# Binding a DUF488 domain-containing protein

The target is a DUF488 domain-containing protein from Magnetospirillum sp. ME-1.

Target sequence: MLTASWYTKLPDTCQVIGISRGTPRGMAKGYRQYKALAPGPWFRTANEEEYIERYFGEILGRLDPVQVVADLMSMAGGKTPTLVCYERPGGADWCHRAMVSLWLQQHLGIEVPEYGHDGFGLGHVMLPPLLRG

Starting minibinder sequence: GEDKDFFKNMSDEELEKRAEKYAKVIEEYRKKNPGKLITSEDLNEVLQAARDNGMPDSGKKAVLAGLFLSKNKEEAKAIILEELKELQ

Backbone model:
């Protein structure tokens, strides 16, 4: 299981699964969507601290992590589930996909790195700065 | 689809035999990979081995629960059995 941006060039071994509220215009077919991991309507207005609180509490706190992994593996059809949203790595941006990586590490002990990077969970390249400690 | 009813009418003994088979898949994985963190390649390997032992798609969560939440084969069997009973 991996994370990436919508704009990352991924190998055919990856199944793109969108976890943003929407999808890019003109995106080629073949992607899936798992909206249970999408942020709430507050995502545009929440600051980092509020976003972290609400995403863990309202989104992840209502989900069974084993069921989430089962769903994602089913969607991937034997490919690597690759959870995507808009933010690109290598800038100052952070993304809720890194919070999913942390959540899955904490509950299930699995590795979910960004494509092309080694860090996962607390070491994930897209982790909100407030969570890095 | 139709495999969601695969476990519905199984006896307790049939479910236990299934849970034992899937727990053995997990035990064999752990013997080959002691102390290893679980990658997505590992998840696909475990699920494929379970499918080779007759796991329908509806049993996937049960096998994953056994893999993630157990420390040994006996715990994995108990967790899988509990999950399979919920599908009835």
């Amino acid at each position: 299981m991996l994370t990436a941006s919508w704009y990352t060039k991924l190998p055919d071994t990856c199944q793109v699964i969108g976890i943003s509220r929407g999808t890019p215009r003109g995106m080629a077919k073949g992607y899936r969507q798992y909206k249970a991991l999408a942020p709430g309507p507050w995502f545009r207005t929440a600051n980092e601290e509020e976003y972290i609180e609400r995403y863990f509490g309202e989104i992840l706190g209502r989900l069974d992590p084993v069921q989430v992994v089962a769903d994602l593996m089913s969607m991937a059809g034997g490919k690597t589930p690759t959870l995507v949203c808009y933010e690109r790595p290598g800038g100052a941006d952070w993304c809720h996909r890194a919070m999913v990586s942390l959540w899955l590490q904490q509950h299930l002990g699995i590795e979910v790195p960004e494509y092309g990077h080694d860090g996962f969970g607390l070491g994930h390249v897209m982790l909100p700065p407030l969570l890095r400690g | 689809g139709e495999d969601k009813d695969f476990f519905k009418n199984m006896s307790d003994e049939e479910l236990e035999k299934r849970a034992e088979k899937y727990a053995k898949v997990i035990e064999e994985y752990r013997k080959k990979n002691p102390g290893k963190l679980i990658t997505s390649e590992d998840l696909n390997e475990v699920l494929q081995a379970a499918r080779d032992n007759g796991m329908p798609d509806s049993g996937k969560k049960a096998v994953l629960a056994g893999l993630f939440l157990s420390k040994n084969k006996e715990e994995a069997k108990a967790i899988i059995l509990e999950e399979l009973k919920e599908l009835q």

All structures and binding effects described here are predicted by computation, not measured.

## The binder's helices

What does L64V do in binder helix 4?

Prediction: It is expected to hurt badly. Leucine rests against target V69 and A70, whereas the valine variant has no reliable bound structure. Shorter and branched near the backbone, valine may not reach this hydrophobic patch. The starting design remains the current lead.

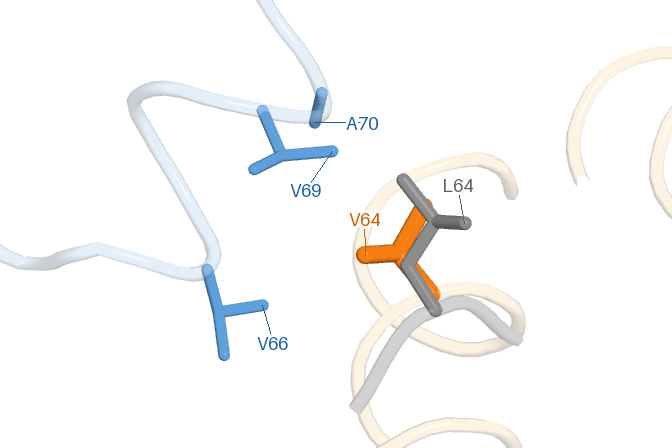
L64V near target V66, V69 and A70, with the old side chain gray, the new one orange and target residues blue. These views use one predicted model apiece and draw its polar contacts as dashes; only those that persist from model to model count as bonds in the text.

How does K17A, in helix 2, compare?

Prediction: This mutation is predicted to be harmless but no improvement, and is not kept. Neither lysine nor alanine makes lasting contact with the target, which probably explains the indifference.

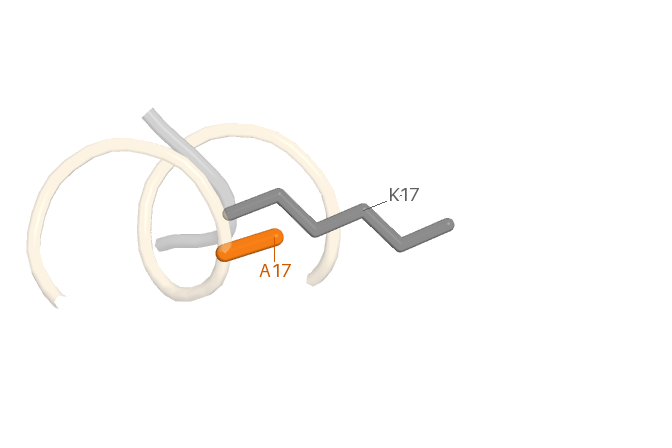
K17A, with no target residue close enough to show.

What follows from L47F in helix 3?

Prediction: L47F is expected to help, and joins the current lead. Both side chains lie against target M73, but an aromatic ring may suit methionine's flexible, sulfur-containing chain better. Binder S40 now also touches M73, and binder E41 hydrogen-bonds to target T80, while binder K60 loses its hydrogen bond to target S74.

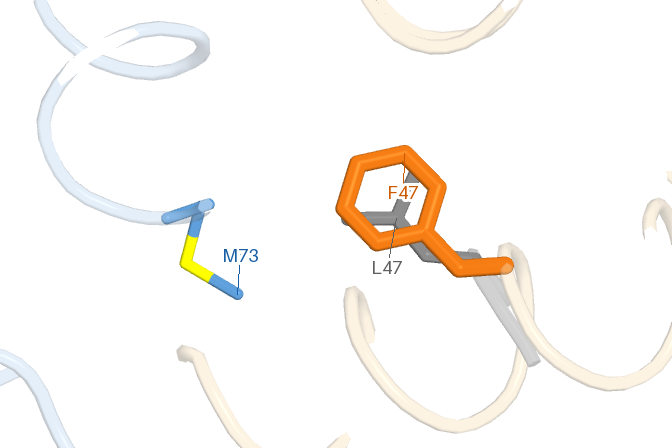
L47F beside target M73.

What happens with F68W in helix 4?

Prediction: The step is predicted to be very harmful, and is dropped. Phenylalanine nestles against target L108 and I110; with tryptophan, no dependable binding arrangement emerges. The larger ring system may overfill this hydrophobic site.

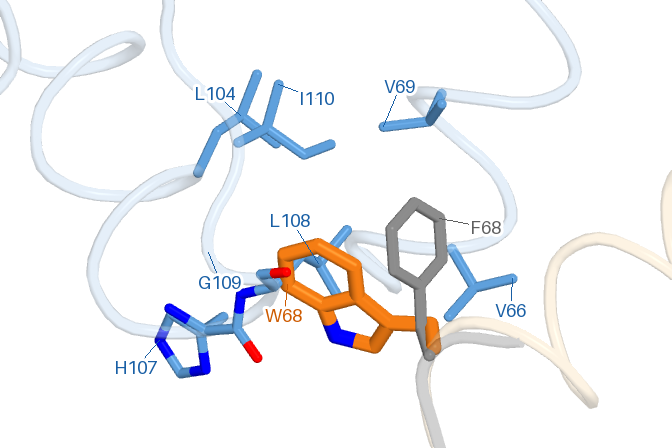
F68W laid onto the earlier design's pose, near target V66, V69, L108 and I110.

## The loops and helix 3

What is the effect of M55A, in the loop between helices 3 and 4?

Prediction: It is expected to hurt, so methionine stays. Neither residue steadily touches the target, yet binder S40 and F47 lose target M73, and binder E41 loses target T80. In exchange, binder K60 reaches target A70 and S74, and binder L64 meets M73. Methionine may help position the helices from within the binder.

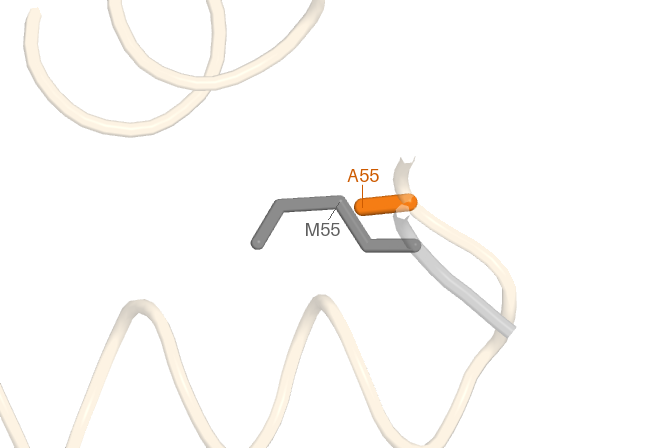
M55A, with no target residue near enough to draw.

How does I38W fare in the loop before helix 3?

Prediction: Tryptophan is predicted to be helpful and enters the current lead. Both residues form backbone-to-backbone hydrogen bonds with target G109 and E111. Those bonds do not involve the side chain, and the unchanged contacts leave the gain unexplained.

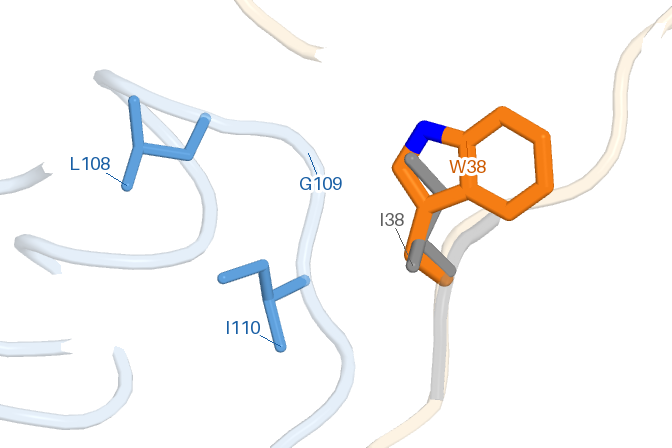
I38W near target L108, G109 and I110.

What does F47Y do in helix 3?

Prediction: This step is expected to hurt greatly, and F47 is retained. Tyrosine still touches target M73, but binder S40 loses target M1 and M73, and binder E41 loses its bond to target T80. Binder K60 gains target A70 and S74, and binder L64 gains M73. The added hydroxyl may be hard to accommodate in this nonpolar spot, shifting the binder.

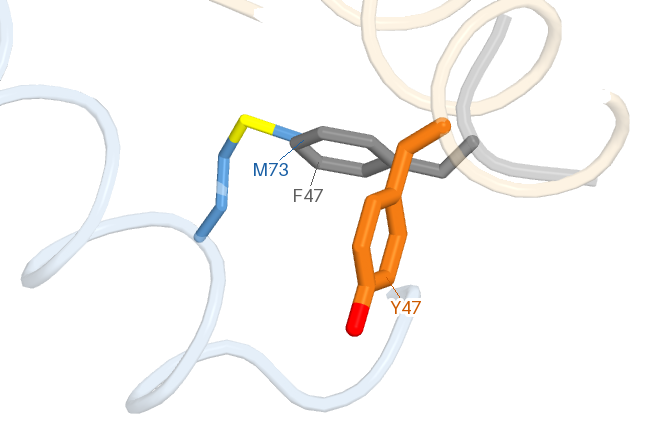
F47Y beside target M73.

What comes of S70G, in the loop after helix 4?

Prediction: S70G is expected to help and is carried forward. Neither residue holds a contact with the target, so the interface offers no explanation. Glycine permits backbone angles that serine disfavors, which might ease the turn out of the helix.

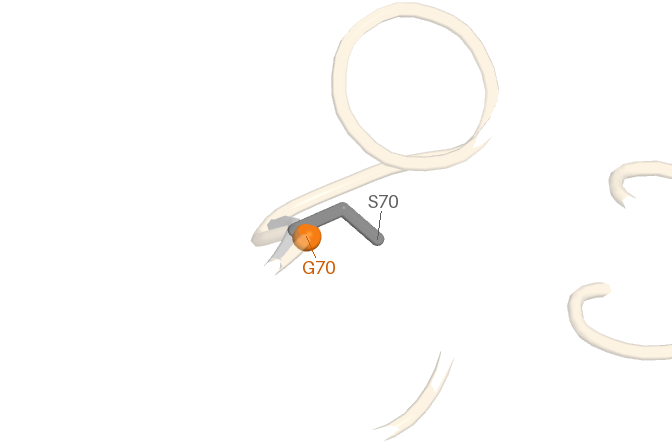
S70G, with no target residue within drawing range.

How does L37R affect the loop before helix 3?

Prediction: The mutation is predicted to be highly harmful, and is set aside. Leucine lies against target G109, E111 and F120. Arginine keeps only E111, adding a salt bridge to it, and binder W38 loses its backbone bond to G109. The charge pairing apparently cannot replace the leucine's close fit.

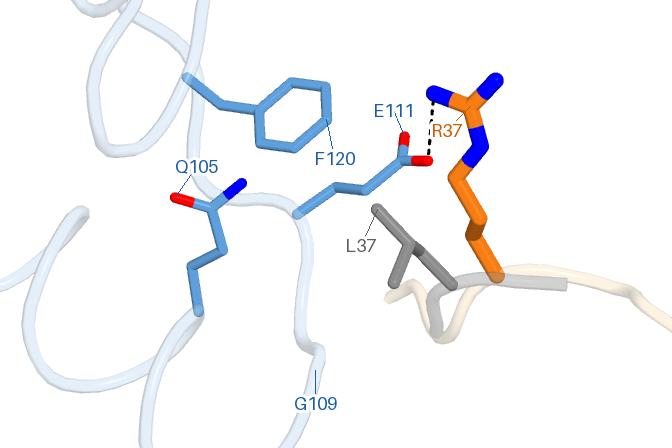
L37R near target Q105, G109, E111 and F120.

## Helices 4 and 2

What does F68W do in helix 4 now that the current lead carries L47F, I38W and S70G?

Prediction: Again it is expected to hurt severely, and is not adopted. Phenylalanine here touches target V69, L108 and I110, while tryptophan leaves the binder without a reliable placement. The same result in both backgrounds suggests a size limit at this site.

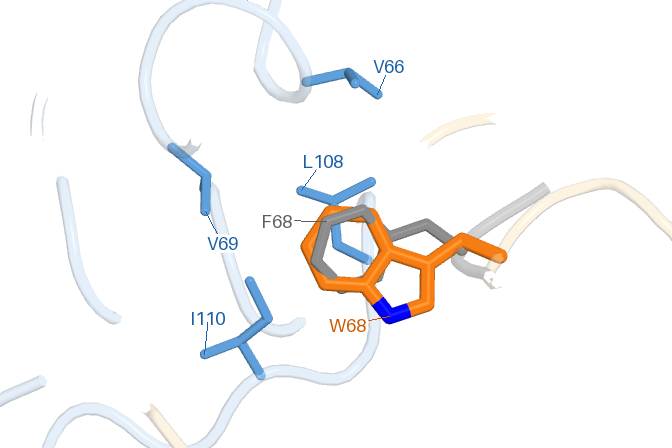
F68W among target V66, V69, L108 and I110.

What about R30Q in helix 2?

Prediction: Glutamine is predicted to be harmless, with no clear benefit, so the current lead stands. Neither residue makes steady target contact. Binder K61 and L69 stop touching target V66, apparently at little cost.

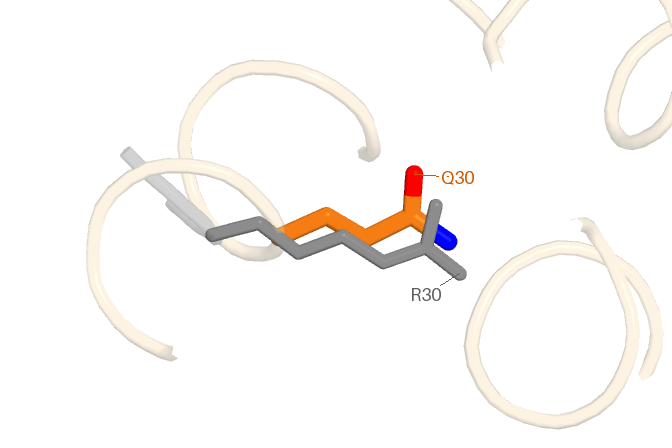
R30Q, with no target residue close enough to show.

## Helix 3 and the loop before it

What is the result of S40F in helix 3?

Prediction: It is expected to hurt considerably, and serine stays. Serine hydrogen-bonds to the backbone of target M1 and fits against M1, M73 and P81. Phenylalanine touches these and T80, but cannot make the bond. Binder E41, N44 and F47 lose target T80, G78 and M73, respectively, although binder K60 gains target A70, M73 and S74. The bulky ring may wedge helix 3 away.

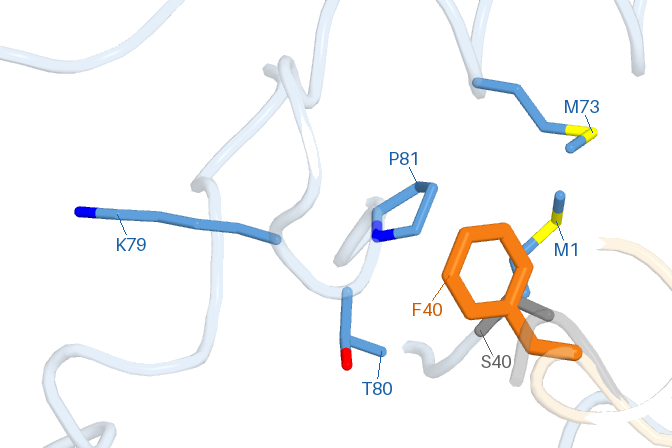
S40F near target M1, M73, T80 and P81.

How does N44Q fare, a turn along the same helix?

Prediction: The step is predicted to be very harmful and is discarded. Asparagine hydrogen-bonds to the backbone of target G78. Glutamine bonds to the backbone of target K79 instead and touches M73 and G78, while binder S40 loses its snug fit against target M1, M73 and P81. The extra methylene seems enough to unseat this neighbor.

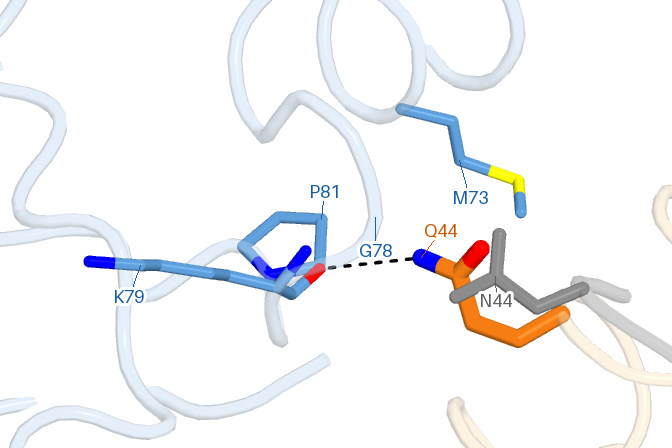
N44Q near target M73, G78, K79 and P81.

What does S40D do in helix 3?

Prediction: Aspartate is expected to hurt a great deal, and is not kept. It preserves serine's hydrogen bond and contact with target M1, but loses M73 and P81. Binder E41 and N44 lose their bonds to target T80 and G78, and binder K61 leaves target V66. Together with S40F, this suggests the site needs a small, uncharged side chain.

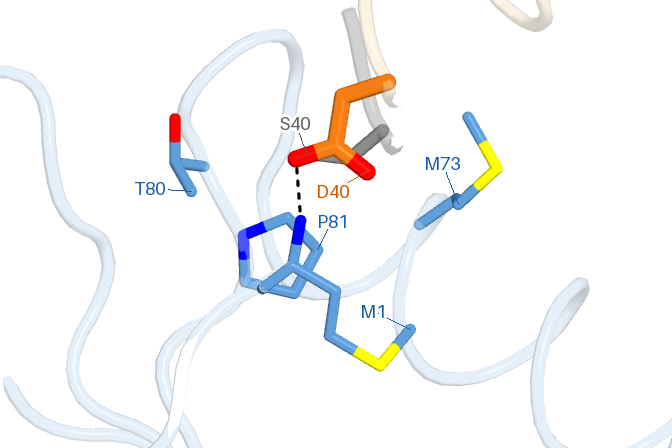
S40D near target M1, M73, T80 and P81.

What follows from L37D in the preceding loop?

Prediction: L37D is predicted to be severely harmful, so leucine remains. In place of leucine's fit against target G109, E111 and F120, there is no trustworthy bound structure. Aspartate may repel E111, but since arginine also fares poorly, lost hydrophobic contact is the likelier shared cause.

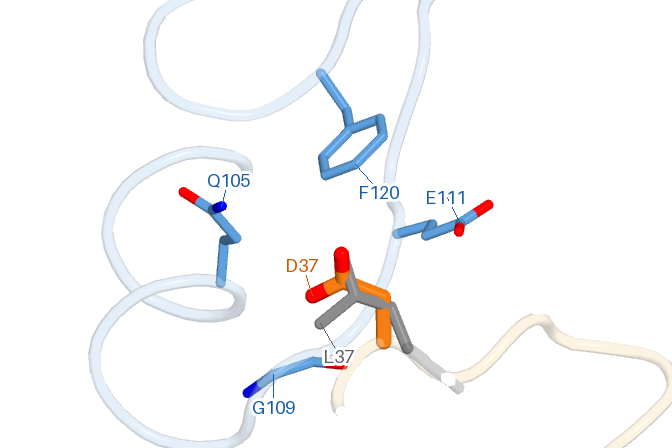
L37D near target Q105, G109, E111 and F120.

How does L43F compare in helix 3?

Prediction: The mutation is expected to hurt badly, and is left out. Leucine touches target M73, and phenylalanine extends to V69 and I110 as well. However, binder L37 and W38 both lose target G109, and binder S40 loses M73. The ring may make room for itself by displacing the neighboring loop.

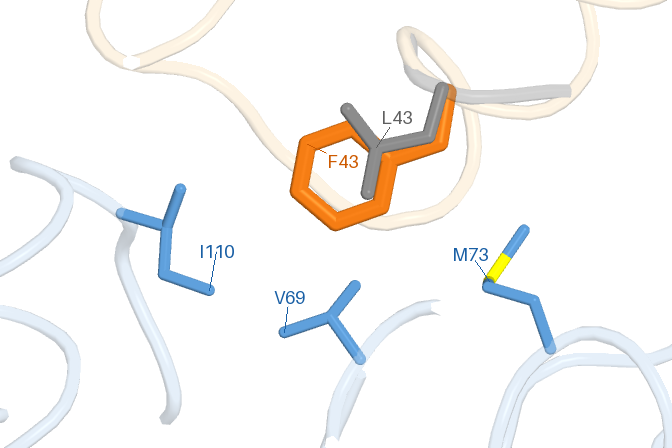
L43F near target V69, M73 and I110.

## The whole interface

The best design combines L47F, I38W and S70G. It is predicted to bind far better than the starting design, with a confidently modelled interface.

Final sequence: GEDKDFFKNMSDEELEKRAEKYAKVIEEYRKKNPGKLWTSEDLNEVFQAARDNGMPDSGKKAVLAGLFLGKNKEEAKAIILEELKELQ

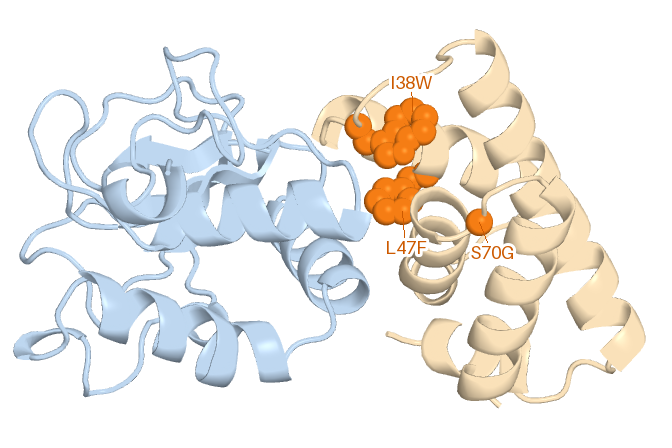
The final complex, with the target pale blue, the binder pale orange and the side chains that differ from the start as orange spheres.

The predictions favor closely sized hydrophobic side chains over the target's nonpolar surface. Binder L43 and F47 cover target M73, binder L64 covers target V69 and A70, and binder F68 meets target V69, L108 and I110. Position 47 does best with a plain phenyl ring. Valine at 64, phenylalanine at 43, tyrosine at 47 and tryptophan at 68 are all disfavored.

In the binder's loop, the predictions favor leucine at 37 against target F120, rather than either charge, and tryptophan at 38, whose backbone pairs with target G109 and E111. On helix 3, they favor the short, neutral S40 and N44 for bonding to the backbone of target M1 and G78. Binder E41 bonds to target T80 and binder K61 forms a salt bridge with target D64, though neither position is tested.

Away from the interface, methionine at binder position 55 and glycine at 70 are preferred. Above all, the predictions argue against gaining a new contact at the cost of unseating its neighbors.